# A nanobody against a TPR domain of cytochrome c-type biogenesis protein H

A phenylalanine stands out from a largely nonpolar stretch of helix, with charged side chains around its edges. This site belongs to a cytochrome c-type biogenesis protein H TPR domain-containing protein from Verrucomicrobiota, and the binder is a nanobody. All structures and outcomes here are in silico predictions, with nothing measured.

Target sequence, possibly a single domain: MDMECMLNDAVFAFTLGEDQKAKELLCEILEQDSKNFEAWRALSEVHLALNQADEAEQACLRALELQPKDLTSVVSLARILVRKGDKDGAEEASAKARILGWKEELAEDS

Starting nanobody: QVQLVESGGGLVQPGGSLRLSCAASGSTFNIYSMGWYRQAPGEQRESVASMDKFGNTRYADSVKGRFTISRDNAKNTVALQMNSLKPEDTAVYYCHAGSLHFLIRSQYWGQGTQVTVSS

Numbering is sequential along each chain and follows no antibody scheme.

At the start, the target's Phe12 lies against Asp52 and Arg58 of the binder's CDR2, and its Leu16 meets the binder's Tyr37, Ser50 and His96. CDR3 runs from the target's Phe14 and Thr15 across to the helices bearing Arg41, Glu45, Thr72 and Arg79. Each variant is built on the best design so far and compared with it.

## CDR3 position 103 and CDR2 position 54

The L103Y variant is predicted to gain binding strength over the starting design. The binder's Leu103 rests against the target's Arg41, Glu45 and Thr72, whereas tyrosine lies along Val11, Glu38, Arg41 and Ala42 and hydrogen-bonds to Glu38. A broad ring with a polar tip probably suits this mix of nonpolar surface and charge. Nearby contacts shift too, with the binder's Ile104 moving from the target's Arg79 to Glu45. The swap is carried forward.

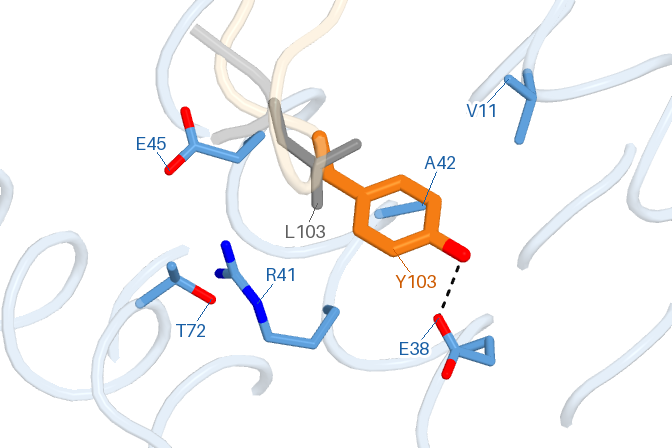
L103Y with the target's Val11, Glu38, Arg41, Ala42, Glu45 and Thr72; in close-ups the old side chain is gray, the new one orange and target residues blue. These views use one predicted model apiece and draw its polar contacts as dashes; the text follows the consensus of the predictions, so the two can differ.

For F54Y, the computed verdict is inconsequential. Neither ring keeps in touch with the target from this CDR2 position, so the added hydroxyl has no evident partner. Phe54 stays.

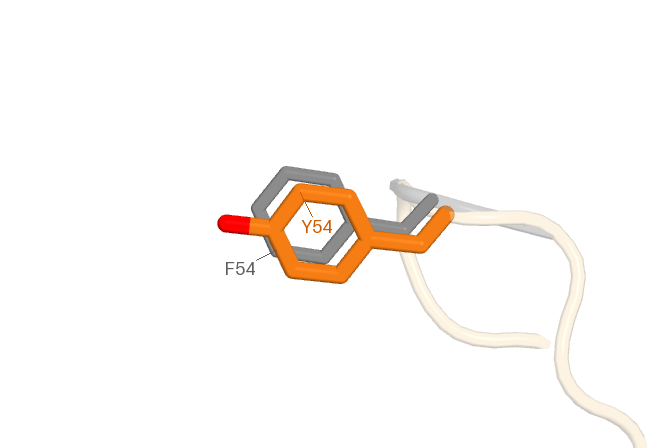
F54Y, with no target residue close enough to draw.

## CDR3 positions 104 and 98

I104D has a strongly unfavorable effect on predicted binding. The binder's Ile104 leans on the target's Glu45, and with aspartate no reliable complex emerges. Replacing a hydrocarbon with a carboxylate beside another acid is a plausible cause. The swap is dropped.

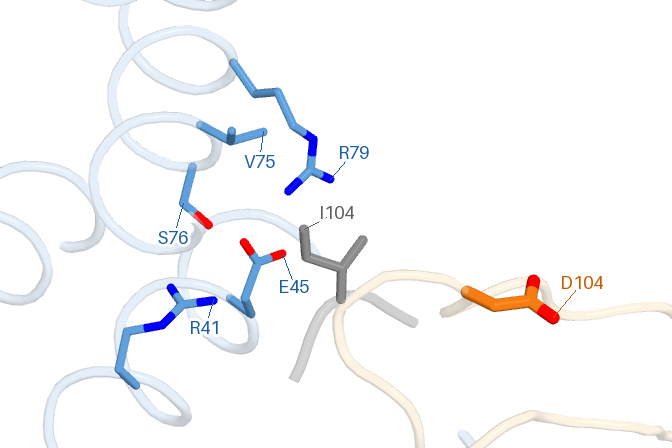
I104D laid onto the earlier pose, near the target's Glu45, Val75 and Arg79.

With I104R in place, the binder is expected to bind much worse. Arginine might seem a natural partner for the target's Glu45, but it settles against Arg79, bringing two positive charges together. With acid and base both faring badly, this spot appears to prefer an uncharged side chain. Ile104 stays.

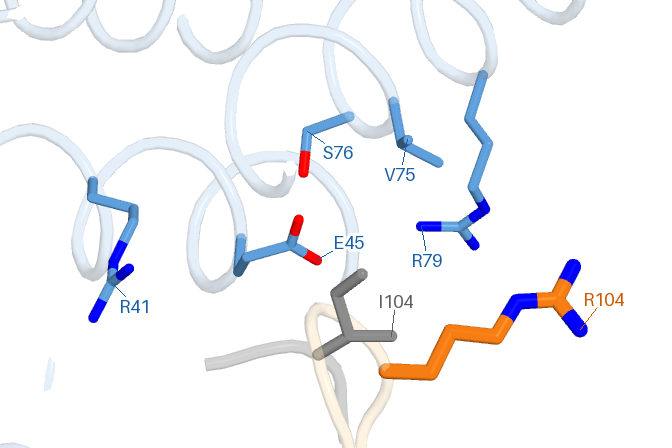
I104R near the target's Arg41, Glu45 and Arg79.

The modelled interaction loses a great deal of strength with G98L. The binder's Gly98 only grazes the target's Thr15, and the leucine variant cannot be placed with confidence. There may be little room here, or the loop may need glycine's backbone freedom. Glycine is kept.

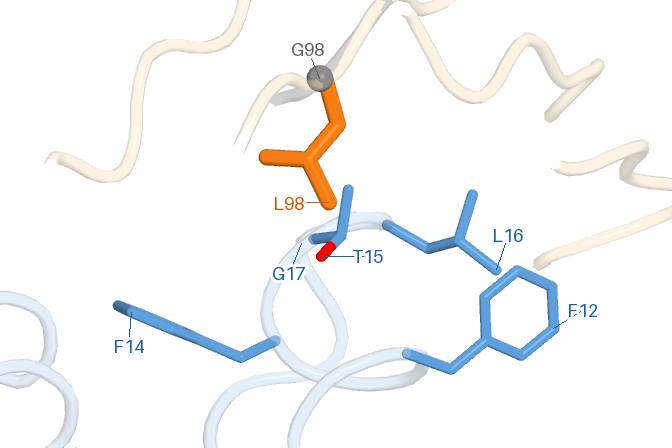
G98L laid onto the earlier pose, near the target's Phe14, Thr15 and Leu16.

## CDR1 position 33 and the CDR3 loop

S33T+F102G receives a beneficial verdict in the predictions. The binder's Thr33, like the serine before it, just brushes the target's Phe12, Thr15 and Leu16. Phe102 rests on the target's Thr72 and makes a backbone hydrogen bond to Arg41, while glycine hardly meets either.

Elsewhere the binder's Ile104 gains the target's Val75, although Asp52 lets go of Phe12 and Leu100 of Val11. Removing the ring may let CDR3 settle differently, but neither swap can be credited alone. Both enter the best design so far.

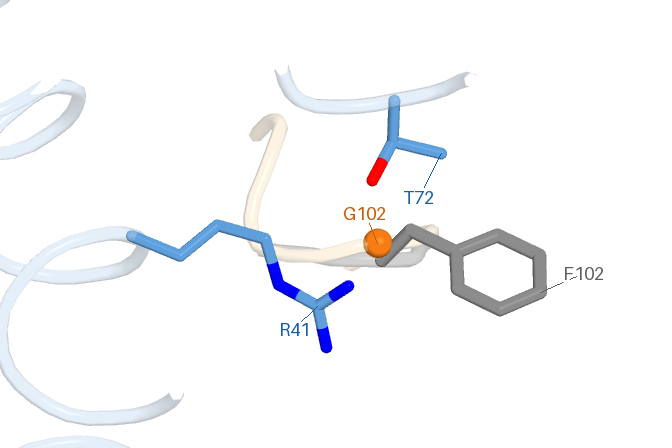
F102G with the target's Arg41 and Thr72.

The predicted effect of Q107R on binding is strongly unfavorable. The binder's Gln107 has only a glancing contact with the target's Gly17, yet arginine leaves no dependable binding pose. So faint a contact does not explain the loss. Gln107 stays.

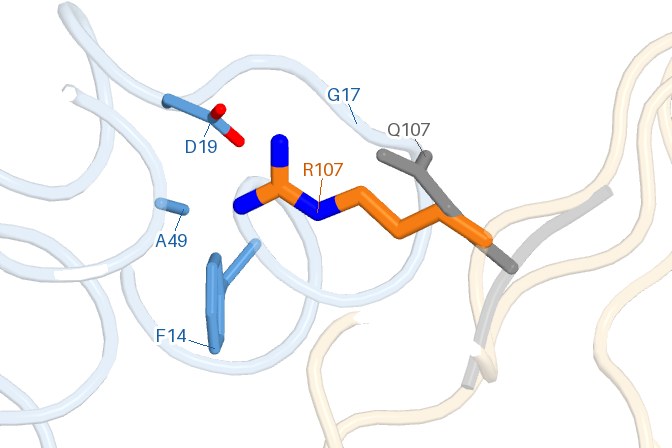
Q107R laid onto the earlier pose, near the target's Gly17 and Asp19.

## CDR2 position 54 and CDR3 position 105

With F54Y added to the updated design, the binder is expected to bind about the same. Again neither side chain engages the target consistently, and the swap is not taken up.

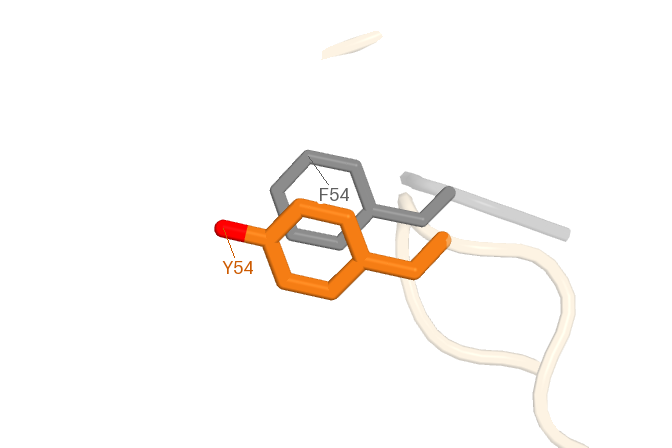
F54Y, with no target residue within drawing distance.

R105Y makes the predicted interaction far weaker. The binder's Arg105 lies against the target's Phe14, hydrogen-bonds to its backbone and forms a salt bridge with Asp19. Tyrosine yields no trustworthy pose. Its ring could offer packing, but it cannot supply the positive charge that Asp19 presumably favors. Arginine is retained.

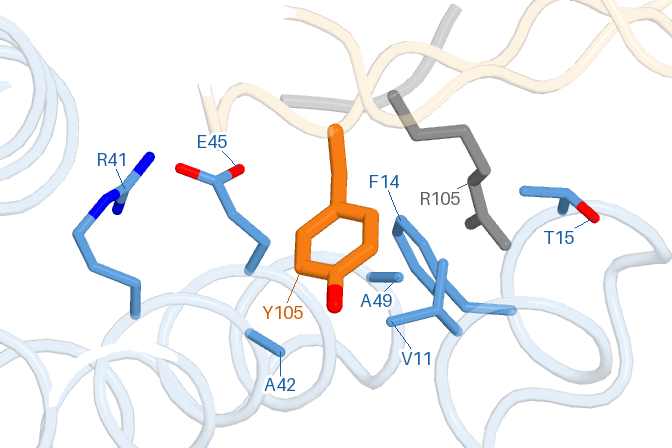
R105Y near the target's Phe14, Thr15 and Glu45.

## CDR3 across the helical face

For G98V+I104R, the computed verdict is detrimental. The binder's Val98 makes fuller contact with the target's Thr15 than glycine does, but Leu100 loses Thr15 and His96 loses Leu16. Arg104 gives up isoleucine's contacts with the target's Glu45 and Val75 and again sits by the like-charged Arg79. That repulsion is a reasonable suspect, given the earlier single swap, though valine's share is unknown. Neither swap is kept.

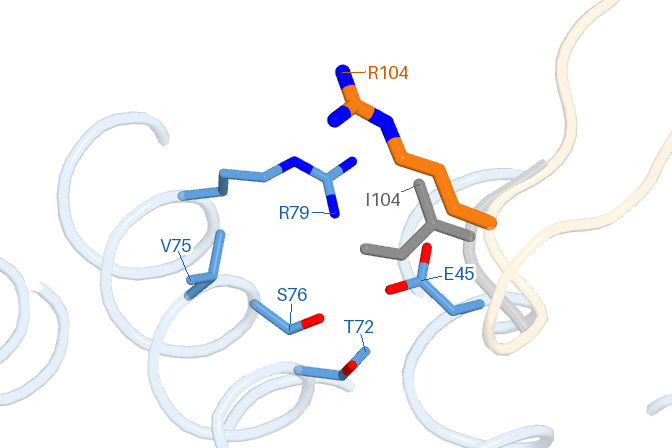
I104R near the target's Glu45, Val75 and Arg79.

Y103G is highly unfavorable for modelled binding. It removes the ring that covers the target's Val11, Glu38, Arg41 and Ala42, along with the hydrogen bond to Glu38, and the binder no longer finds a convincing placement. The tyrosine looks like an anchor for CDR3, and it stays.

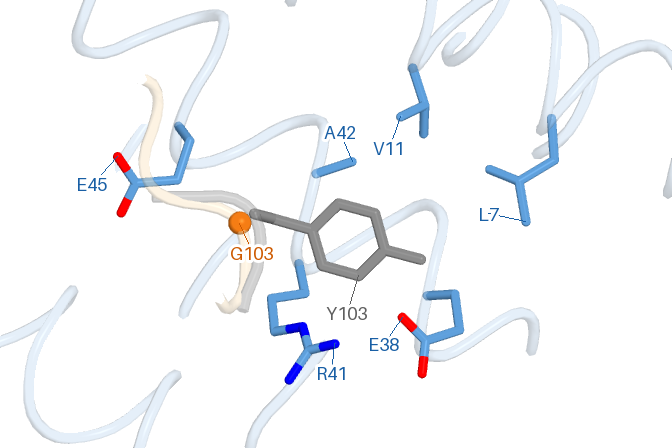
Y103G near the target's Val11, Glu38, Arg41 and Ala42.

With R105L, the binder is predicted to hold the target far less well. No credible complex forms, so leucine's contacts are unknown, but it can reproduce neither arginine's salt bridge to the target's Asp19 nor a side-chain hydrogen bond. Together with the tyrosine result, this suggests that nonpolar bulk is not enough. Arg105 remains.

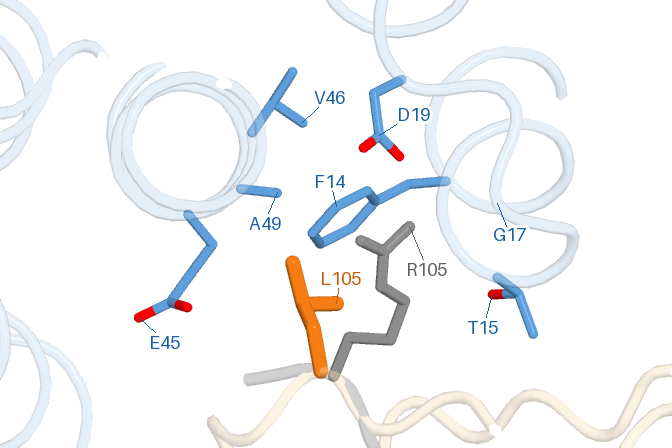
R105L laid onto the earlier pose, near the target's Phe14 and Asp19.

The interaction made by Y103D loses much of its computed strength. Aspartate forms a salt bridge with the target's Arg41 and still touches Ala42, but it loses Val11 and puts a negative charge beside Glu38, tyrosine's hydrogen-bond partner. The binder's Leu100 also slips off the target's Thr15, and Ile104 off Val75. The salt bridge apparently cannot make up for lost packing and repulsion, and Tyr103 is kept.

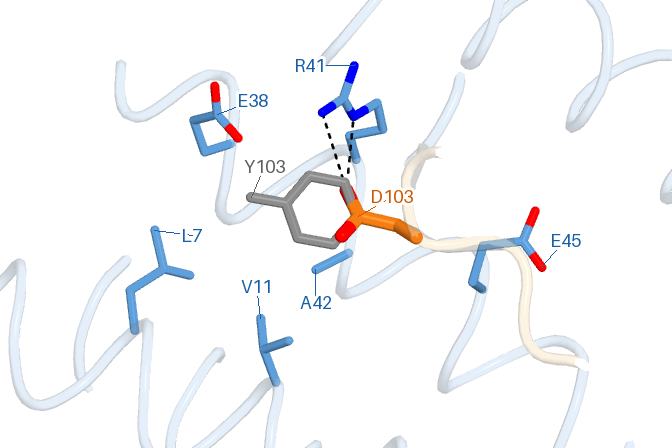
Y103D with the target's Val11, Glu38, Arg41 and Ala42.

The predicted verdict on L100V+G102F is severely detrimental. The binder's Val100 keeps leucine's contacts with the target's Phe14 and Thr15 and adds Val11, while Phe102 restores the backbone hydrogen bond to Arg41. The contact between the binder's Ile104 and the target's Val75 disappears. These changes hardly account for so large a drop, and the blame cannot be divided between the swaps. Both are discarded.

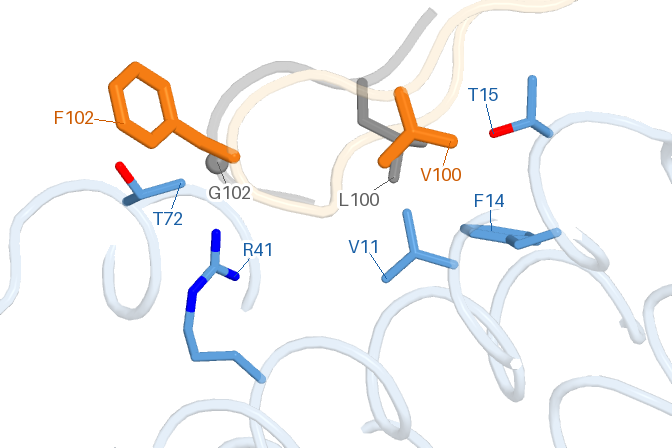
L100V+G102F with the target's Val11, Phe14, Thr15, Arg41 and Thr72.

## CDR1 and the turn in CDR3

F29S has a strongly favorable effect on predicted binding. Neither phenylalanine nor serine makes lasting contact with the target, but their neighbors now do: the binder's Tyr32 comes to rest on the target's Val11 and Thr15, and Thr33 on Phe12. The binder's Tyr103, meanwhile, stops packing against the target's Glu38. The benefit is probably indirect, with loss of the bulky ring letting CDR1 lie closer to the helix. Ser29 joins the best design so far.

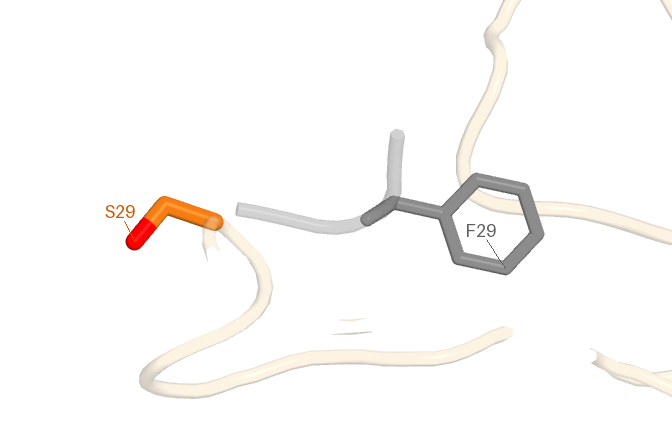
F29S, with the old binder laid onto the new pose and no target residue close enough to draw.

With G102R in place, the binder is expected to bind worse. Where glycine only skims the target's Arg41 and Thr72, arginine makes a backbone hydrogen bond to the first and both touches and hydrogen-bonds to the second. Yet the binder's Ile104 loses the target's Val75, a contact also absent whenever position 102 is phenylalanine. A large residue here may gain local contacts at the expense of the loop's fit. Gly102 stays.

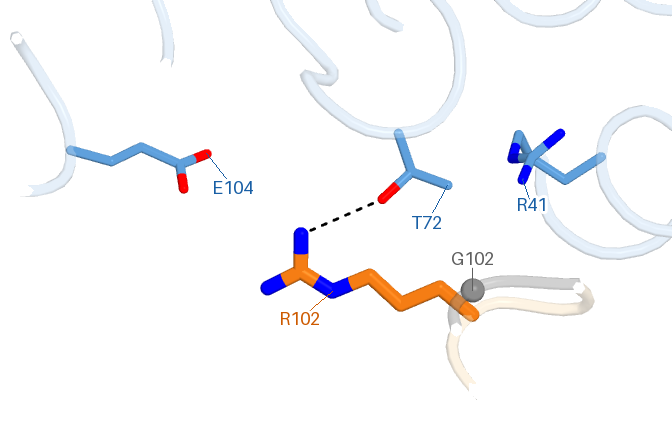
G102R with the target's Arg41, Thr72 and Glu104.

The Y32I variant keeps roughly the predicted strength of the best design so far. Isoleucine holds on to the target's Thr15 but gives up tyrosine's contact with Val11, so the aromatic ring seems dispensable here. With no clear gain, Tyr32 remains.

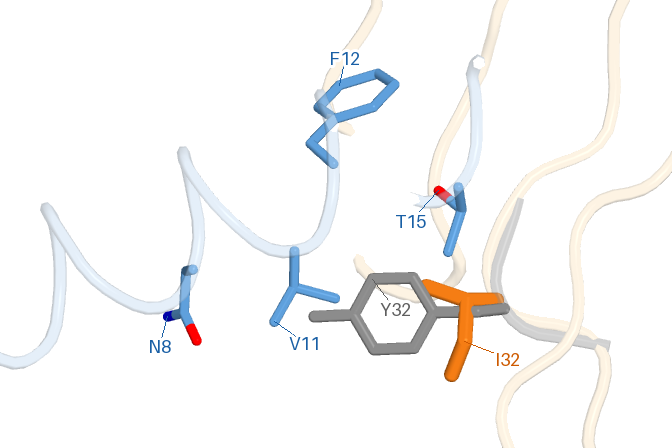
Y32I with the target's Asn8, Val11, Phe12 and Thr15.

## The whole interface

The best design overall carries F29S+S33T+F102G+L103Y. It is predicted to bind far better than the starting nanobody, with a confidently modelled interface.

Final sequence: QVQLVESGGGLVQPGGSLRLSCAASGSTSNIYTMGWYRQAPGEQRESVASMDKFGNTRYADSVKGRFTISRDNAKNTVALQMNSLKPEDTAVYYCHAGSLHGYIRSQYWGQGTQVTVSS

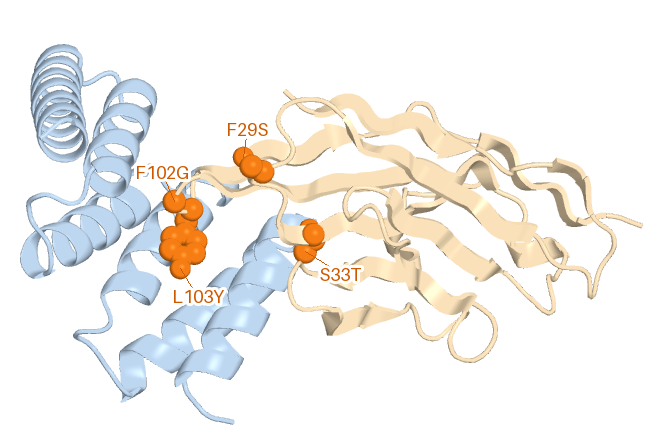
The final complex, with the target pale blue, the binder pale orange and side chains that differ from the start as orange spheres.

The predictions favor a binder that covers the target's helical patch of Val11, Phe12, Phe14, Thr15 and Leu16. The binder's Tyr32, Thr33, Ser50, Asp52, Arg58, His96 and Leu100 share this work, while Tyr37 hydrogen-bonds to the target's Leu16 backbone and Arg58 pairs with its Glu18. Many of these positions are untested, so their contacts show a workable arrangement without establishing a requirement.

The clearest preferences lie in the binder's CDR3. Position 103 favors tyrosine, with its ring over the target's Val11, Arg41 and Ala42 and a hydrogen bond to Glu38. Position 104 favors nonpolar isoleucine among the target's Glu45, Val75 and Arg79. Position 105 favors arginine, which reaches both the target's Asp19 and its Phe14 backbone. Around these, the predictions prefer glycine at 98 and 102 and a small serine at 29, while 32 and 54 tolerate the swaps tried.

The changes to avoid in the binder are either charge at 104, an acid or glycine at 103, loss of the arginine at 105, bulk at 98 or 102, and arginine at 107. An added hydrogen bond or salt bridge does not reliably improve predicted binding when the surrounding packing suffers.